# Editing a nanobody against a Rhipicephalus lipocalin

The target was a lipocalin from Rhipicephalus ticks, possibly one domain of the full protein. The site combined helical residues, a few strand residues and a largely hydrophobic loop, and the binder was a 118-residue nanobody.

Target sequence: MHKELLLATFILYATEMLVTTHTTPPHCAHYDMKQFLNTPEAIWTYKTTYTRNLSCEMNVMESITPSEIIYKRKFVFDQIRNEVLLRGMFLGLYPERMTVMTRGGRPVCAEILLYLAGDLSCAVIKVRPIGRRAKVRIELRVRNSSVTRGTVQADCRDYFHQAAGRRLTYQEYNRGCQHAFIFSTLNVKALNE

Starting nanobody: QVQLQESGGGLVQAGGSLRLSCAGSGRIPGIYLYAWFRQAPGKEREFVSSILRNDDDPVYRDSVKGRFTIARDNAANAVYLQMNSLKPEDTAVYYCAAFKRIDTPDYWGQGTQVTVSS

Backbone model:
């Protein structure tokens, strides 16, 4: 399957899913996903409306351009540390949206930025995974500096609550997450010079 | 460029104590976590302990838990490792590290030798 055909199908799928919703709150606010993602800070999935039985999920940008982001997603599942390299494609006409795939081009999900704090410290994101068992979820995502201060902006918390509606919510982030990934890789040469 | 400097290593008898210090050449903005690592001859570098800059909930390697205590002094830009009940197996070069990125140390010290004789 050619990457161009897979990408075009993925973009159309993501666009159709968003157009068919009954609520249109992103329609009135033109947030830019790149503003939130363009940081060297880890971005934690702090809360979610659908548990995947994982914890300490975070994303770290490796590179970003106006058309794409390459980032590493890390998480703990069944006490095992996992990581995956992901590519996000930005849609020029829809700056609040991103389509996500693996490095090999397999579609993963579509993401839509519903709310972005003015200081860029946190965001509320709707996630539409690809797959037969996938459920749409709302995530509260928070930059690492905000979680280490122990503060998540009230506006982000309030928006997440409103977007979640009657759904149960789960906190995936805990203080131990700050230690979760420091064991796995050392770059002694780069640091000792 | 900012560097970390360890001190306090040396030769000690088994059962003895040492206190390692790690000081930065100045305030390092954006640090959220400090850690100690050690490397014995012919072995991979291994984690010893870590502490958050803004929280008192440290983590220890199992083999040192109860014997070693990590502490920090943010005003002095310093991190310490109190090592008690030392064993010959603790012999290694000890390195401090500071993290801005979640999974990769941004700063390392030069290391300080700790030798525990039987």
């Amino acid at each position: 399957m050619h990457k161009e055909l897979l990408l075009a199908t993925f973009i159309l799928y993501a666009t159709e899913m968003l157009v068919t919703t009954h609520t249109t709150p992103p329609h009135c606010a033109h947030y830019d996903m790149k503003q939130f993602l363009n940081t060297p800070e880890a971005i934690w999935t702090y809360k979610t409306t659908y548990t995947r039985n994982l914890s300490c999920e975070m994303n770290v940008m490796e590179s970003i351009t106006p058309s794409e982001i390459i980032y590493k997603r890390k998480f703990v599942f069944d006490q095992i540390r996992n990581e995956v390299l992901l590519r996000g494609m930005f849609l020029g006409l829809y700056p609040e949206r991103m389509t996500v795939m693996t490095r090999g081009g397999r579609p993963v999900c579509a993401e839509i930025l519903l709310y972005l704090a003015g200081d860029l410290s946190c965001a509320v994101i709707k996630v539409r995974p690809i797959g037969r068992r996938a459920k749409v979820r709302i995530e509260l995502r928070v930059r690492n500096s905000s979680v280490t201060r122990g503060t998540v902006q009230a506006d982000c918390r309030d928006y997440f609550h409103q977007a979640a509606g009657r759904r149960l919510t789960y906190q995936e982030y805990n203080r131990g997450c700050q230690h979760a990934f420091i064991f796995s890789t050392l770059n002694v040469k780069a640091l000792n010079e | 460029q900012v560097q970390l400097q360890e001190s306090g290593g040396g030769l000690v008898q088994a059962g003895g104590s040492l206190r390692l210090s790690c000081a930065g050449s100045g305030r390092i903005p954006g640090i959220y976590l400090y850690a100690w690592f050690r490397q014995a001859p012919g072995k991979e570098r291994e984690f010893v302990s870590s502490i958050l800059r803004n929280d008192d909930d440290p983590v220890y390697r199992d083999s040192v838990k109860g014997r070693f205590t990590i502490a920090r002094d943010n005003a002095a830009n310093a991190v310490y490792l109190q090592m008690n009940s030392l064993k010959p197996e603790d012999t290694a070069v000890y390195y401090c590290a500071a993290f801005k990125r979640i999974d990769t140390p941004d700063y390392w010290g030069q290391g300080t030798q700790v030798t525990v004789s039987s």

Nobody measured binding here: all structures and outcomes were computed. Numbering is sequential along each chain, with no antibody scheme applied. Every edit was in the nanobody, and each design was compared with the template, meaning the best design so far.

## Design 1: Ser50Thr

Ser50 in CDR2 hydrogen-bonded to the target's His179. Threonine was predicted to bind far worse, and no reliable binding mode emerged. It retains the hydroxyl, so its extra methyl may have crowded the site or misdirected that bond.

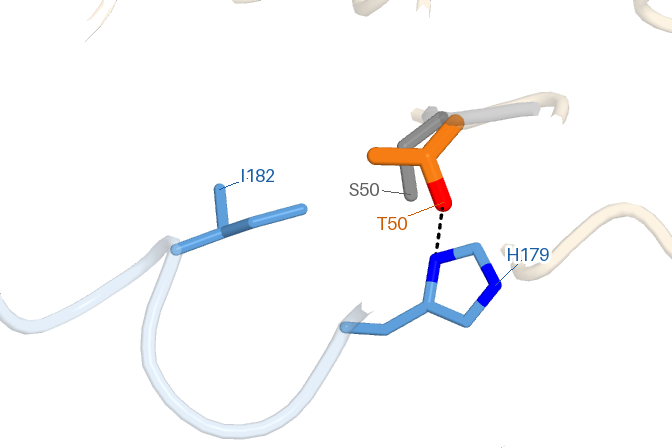
Ser50Thr near target His179 and Ile182, with the old side chain gray, the new one orange and target residues blue. The close-ups each come from a single predicted structure, whose polar contacts are dashed; the text goes by what most predictions agree on, which may be fewer bonds.

## Design 2: Tyr32Asn and Phe99Tyr

Tyr32 in CDR1 lay against the target's Thr148 and Gln178, and Phe99 in CDR3 against its Ile182. The pair was predicted to improve binding and became the template.

The nanobody shifted, bringing its Ile102 against the target's Asn144. Asn32 hydrogen-bonded to Gln178, while Tyr99 kept the Ile182 contact and added a hydrogen bond to that residue's backbone. Either new bond could have helped.

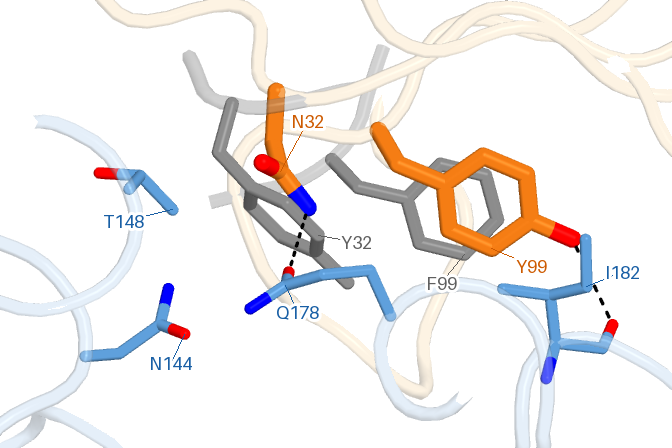
Tyr32Asn and Phe99Tyr with target Asn144, Thr148, Gln178 and Ile182.

## Design 3: Ile51Leu

Ile51 in CDR2 only grazed the target's His179. Leucine left predicted binding essentially unchanged and was not kept. It stayed just as peripheral, which probably explains the indifference.

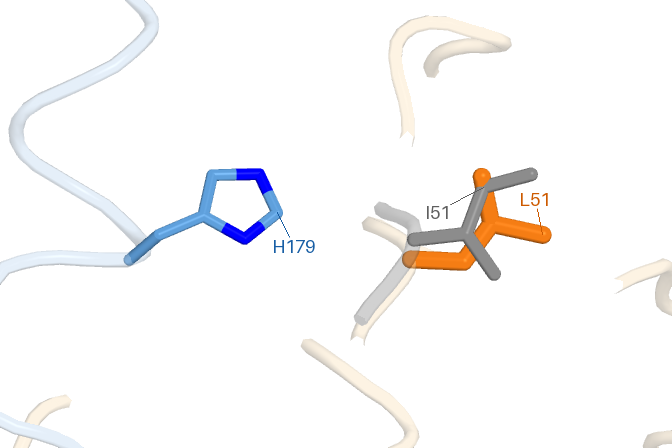
Ile51Leu beside target His179.

## Design 4: Asn32Gly and Tyr99Val

Asn32 bonded to the target's Gln178, and Tyr99 to the backbone of its Ile182. This design underperformed in silico, with its placement uncertain. Neither replacement has a side chain that can hydrogen-bond, a plausible cause, though their effects could not be separated.

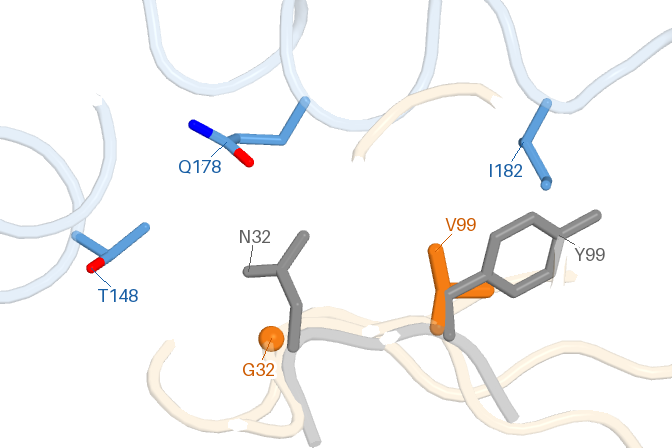
Asn32Gly and Tyr99Val with target Thr148, Gln178 and Ile182.

## Design 5: Asp55Ser and Tyr99Trp

Asp55 in CDR2 formed a salt bridge with the target's Arg175, while Tyr99 held its Ile182. Together the edits were computed to be strongly unfavorable, leaving no dependable model of the complex. Serine lacks the charge, and tryptophan trades the hydroxyl for more bulk, so either could have been responsible.

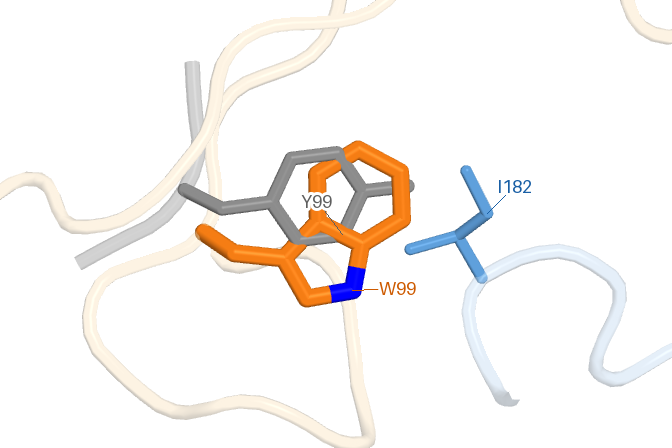
Tyr99Trp beside target Ile182.

## Design 6: Leu33Ser, Tyr99Met and Ile102Tyr

Leu33 in CDR1 rested on the target's His179 and Ile182, and Tyr99 also met Ile182. Ile102 in CDR3 sat against the target's Ala42, Trp44, Met58 and Asn144. The combination was predicted to diminish binding sharply, and docking was unresolved. Lost hydrophobic contact at 33, a missing hydroxyl at 99 and crowding at 102 were all candidate causes.

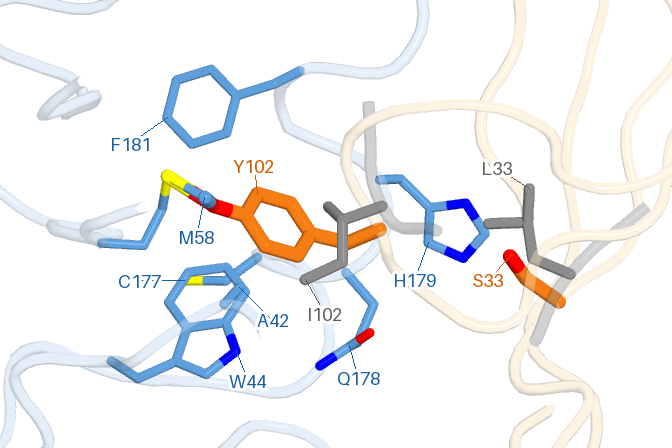
Leu33Ser and Ile102Tyr among target Ala42, Trp44, Met58, His179 and their neighbors.

## Design 7: Asp55Glu

Asp55 paired with the target's Arg175. Glutamate performed about equally in silico, so the template stayed. The salt bridge survived, suggesting that the flexible arginine could accommodate either length of acid.

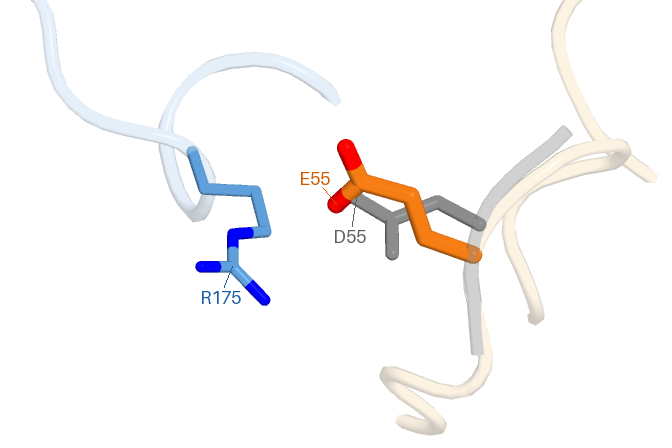
Asp55Glu with target Arg175.

## Design 8: Leu33Ala

Leu33 contacted the target's His179 and Ile182. Alanine was predicted to impair binding severely, and no convincing complex formed. As a lone edit, it showed that leucine mattered to the prediction, probably by filling space that a methyl group cannot.

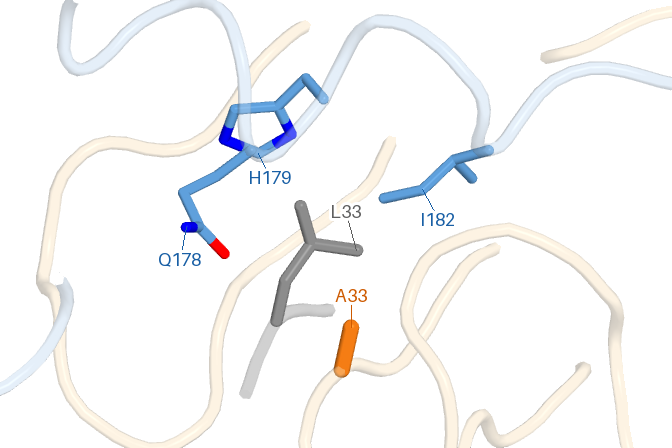
Leu33Ala near target Gln178, His179 and Ile182.

## Design 9: Ile102Val

Ile102 occupied the target patch formed by Ala42, Trp44, Met58 and Asn144. Valine outperformed it in silico and was carried forward. It touched the same residues, so the contacts did not explain the gain. Perhaps the shorter hydrophobic side chain fitted more comfortably.

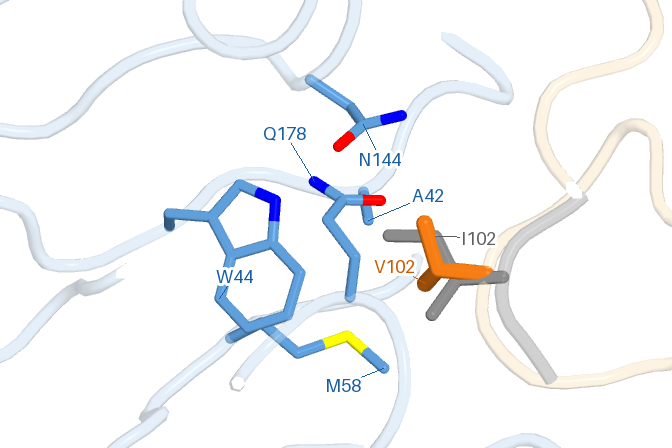
Ile102Val with target Ala42, Trp44, Met58, Asn144 and Gln178.

## Design 10: Asp56Gly, Asp57His and Pro58Ala

In CDR2, Asp57 only brushed the target's His179, and Asp56 and Pro58 had no consistent partner. The three edits were predicted to boost binding and gave the next template.

His57 lay against the target's Arg175 and hydrogen-bonded to His179, including through backbone. Ala58 just reached His179, and Gly56 made no stable contact. In the framework, Phe47 gained contact with the target's Leu186, although Asp62 came near the like-charged target Glu193. His57 looked the likeliest contributor, but glycine and the loss of proline may also have freed the loop.

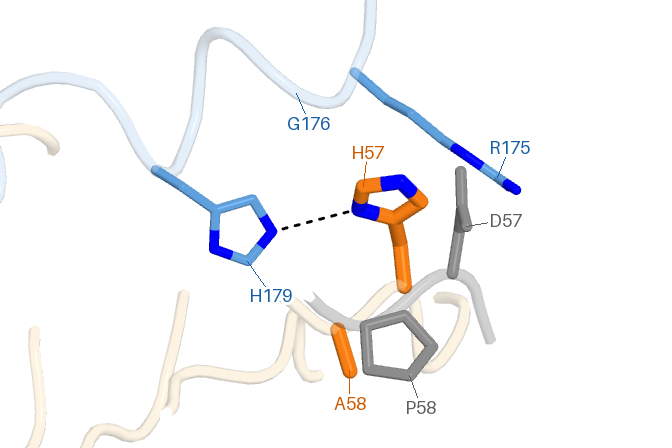
Asp57His and Pro58Ala with target Arg175, Gly176 and His179.

## Design 11: Tyr34Val, Leu52Val and Val59Asn

Tyr34 in CDR1 had no lasting target contact. In CDR2, Leu52 touched the target's Gln178 and His179, and Val59 its His179, Ala190 and Leu191. This design was predicted to bind much worse and could not be placed reliably. Asparagine may have suited the hydrophobic surface poorly, or Tyr34 may have supported the nanobody's own fold.

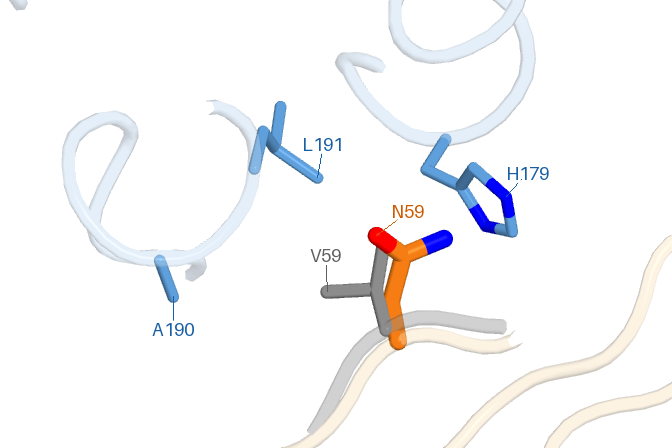
Val59Asn, laid onto the template's pose, with target His179, Ala190 and Leu191.

## Design 12: Leu33Ala and Val59Asn

Leu33 and Val59 both met the target's His179, with Leu33 also reaching Ile182 and Val59 reaching Ala190 and Leu191. The pair underperformed badly in silico, without a trustworthy binding mode. Leu33Ala alone had done likewise on an earlier template, so this said little about Val59Asn.

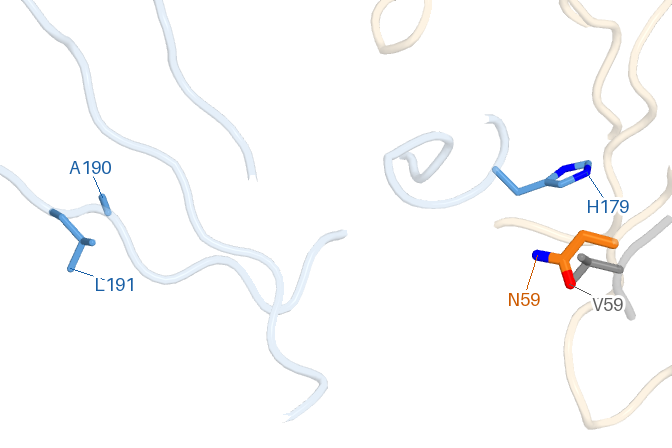
Val59Asn near target His179, Ala190 and Leu191.

## Design 13: Leu33Phe, Leu52Tyr and Asp103Phe

Both leucines flanked the target's His179. Asp103 in CDR3 touched the target's Met58 and Phe181 and formed a salt bridge with its Lys74. The edits were computed to be highly unfavorable, and the complex was poorly defined. Three added rings may have overfilled the interface, and the charge pairing with Lys74 was no longer possible.

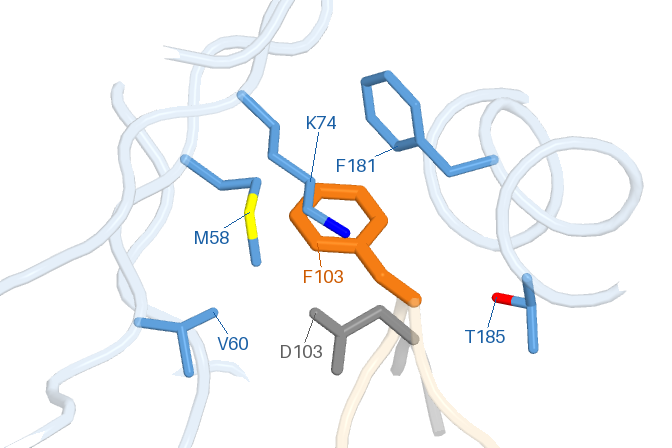
Asp103Phe with target Met58, Val60, Lys74, Phe181 and Thr185.

## Design 14: Ile51Val, Val59Thr and Asp103Asn

Ile51 skimmed the target's His179, Val59 spanned its His179, Ala190 and Leu191, and Asp103 paired with its Lys74. This set was predicted to impair binding.

Val51 remained marginal. Thr59 hydrogen-bonded to His179 but lost Ala190 and Leu191. Asn103 kept the target's Met58 and Phe181 without the salt bridge, and another bridge, from framework Lys65 to the target's Glu193, also disappeared. These losses apparently outweighed the new hydrogen bond.

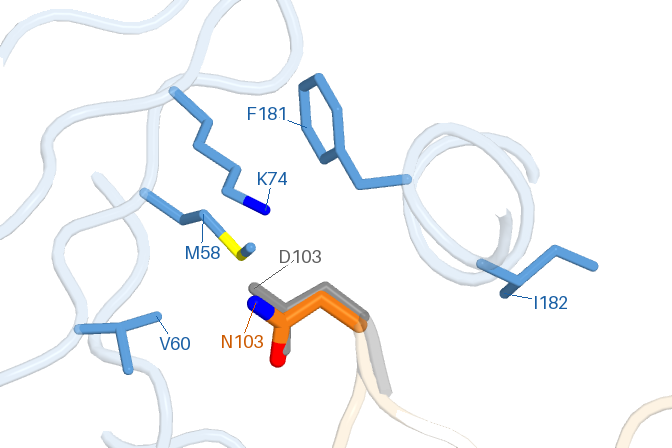
Asp103Asn with target Met58, Val60, Lys74, Phe181 and Ile182.

## Design 15: Ser50Arg and Leu52Val

Ser50 bonded to the target's His179, and Leu52 leaned on its Gln178 and His179. Predicted binding was far worse, with no credible docking. Given the threonine result, arginine was probably too large for position 50, although it was not tested alone.

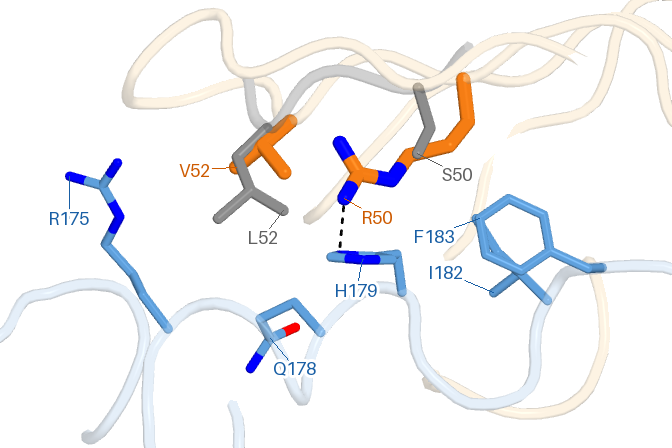
Ser50Arg and Leu52Val with target Arg175, Gln178, His179, Ile182 and Phe183.

## Design 16: Val59Asn

Val59 covered the target's His179, Ala190 and Leu191. Asparagine on its own was predicted to diminish binding.

It retained only His179. Framework Phe47 lost the target's Leu186, and both Lys65 and Asp62 lost their interactions with its Glu193. As with threonine, a polar side chain gave up Ala190 and Leu191, suggesting that valine secured this hydrophobic edge.

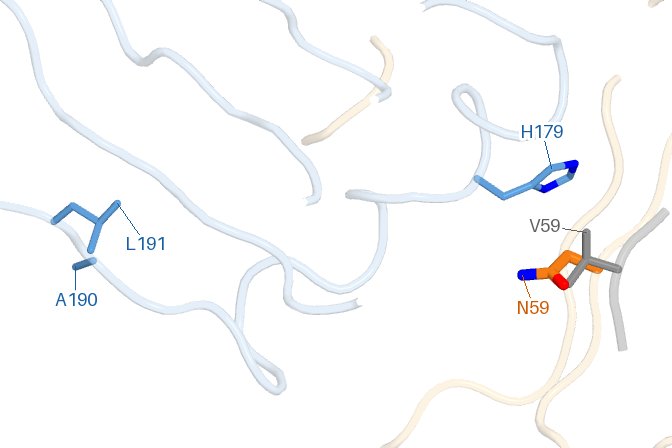
Val59Asn beside target His179, Ala190 and Leu191.

## Design 17: Leu52Val and Asn54Ser

Leu52 met the target's Gln178 and His179, and Asn54 in CDR2 hydrogen-bonded to the backbone of its Thr148. The pair was computed to be roughly neutral and was not adopted.

Both replacements preserved those interactions, with Ser54 also resting against Thr148. The nanobody's Asn32 gained a hydrogen bond to the target's Asn144, among other small adjustments. Valine thus seemed tolerable at 52, pointing to the accompanying edits in designs 11 and 15.

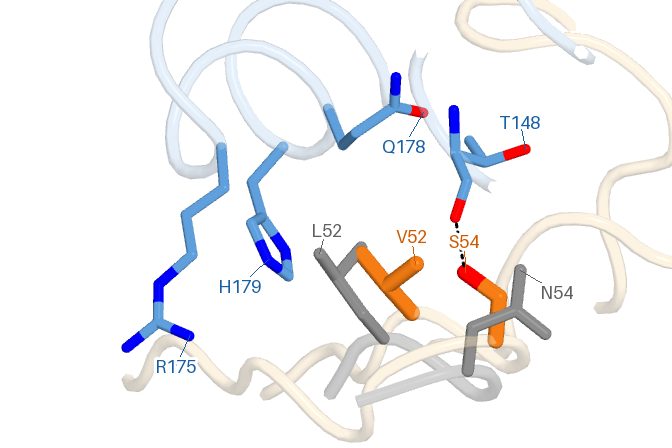
Leu52Val and Asn54Ser with target Thr148, Arg175, Gln178 and His179.

## Design 18: Val102Tyr and Asp103Val

Val102 sat on the target's Ala42, Trp44, Met58 and Asn144, while Asp103 paired with its Lys74. The design underperformed by a wide margin in silico, and its position remained undetermined. Tyrosine may have been too bulky, and valine could not supply the salt bridge.

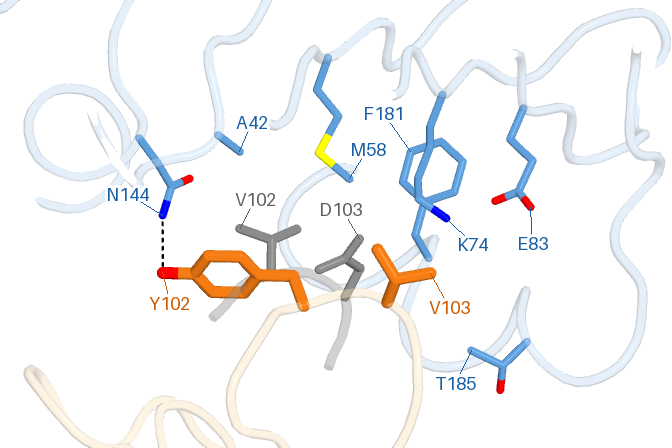
Val102Tyr and Asp103Val with target Ala42, Met58, Lys74, Phe181 and nearby residues.

## The best design

Design 10 was the overall best, carrying Tyr32Asn, Asp56Gly, Asp57His, Pro58Ala, Phe99Tyr and Ile102Val. It was predicted to bind far better than the starting nanobody, with moderate confidence in the modelled interface.

Final nanobody: QVQLQESGGGLVQAGGSLRLSCAGSGRIPGINLYAWFRQAPGKEREFVSSILRNDGHAVYRDSVKGRFTIARDNAANAVYLQMNSLKPEDTAVYYCAAYKRVDTPDYWGQGTQVTVSS

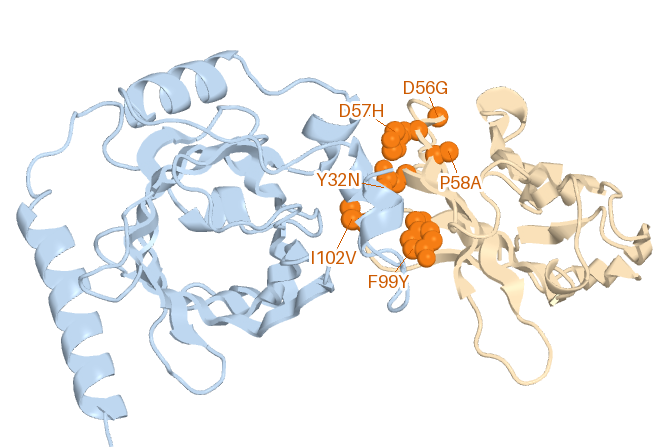
The final complex, with the target pale blue, the nanobody pale orange and side chains that differ from the start as orange spheres.

## What this target wants

The predictions favored a close fit around the target's His179 and Ile182. On the nanobody, that meant small, hydrogen-bonding Ser50, leucine at 33, and hydrophobic Val59 extending to the target's Ala190 and Leu191. Valine was preferred over isoleucine at 102, facing the target's Trp44 and Met58. Single edits supported each of these choices.

The predictions also favored Asn32, His57 and Tyr99, hydrogen-bonding to the target's Gln178, His179 and Ile182 backbone respectively, though these were tested only in groups. Either acid served at 55 opposite the target's Arg175, and every design that removed Asp103 from opposite its Lys74 fared worse, always alongside other edits. Positions 51, 52 and 54 appeared to tolerate conservative swaps.

By these predictions, the edits to avoid were enlarging Ser50, shrinking Leu33 and making Val59 polar. Less certainly, they also argued against replacing Tyr99, removing either acid's charge, or putting aromatic rings at 102 or 103.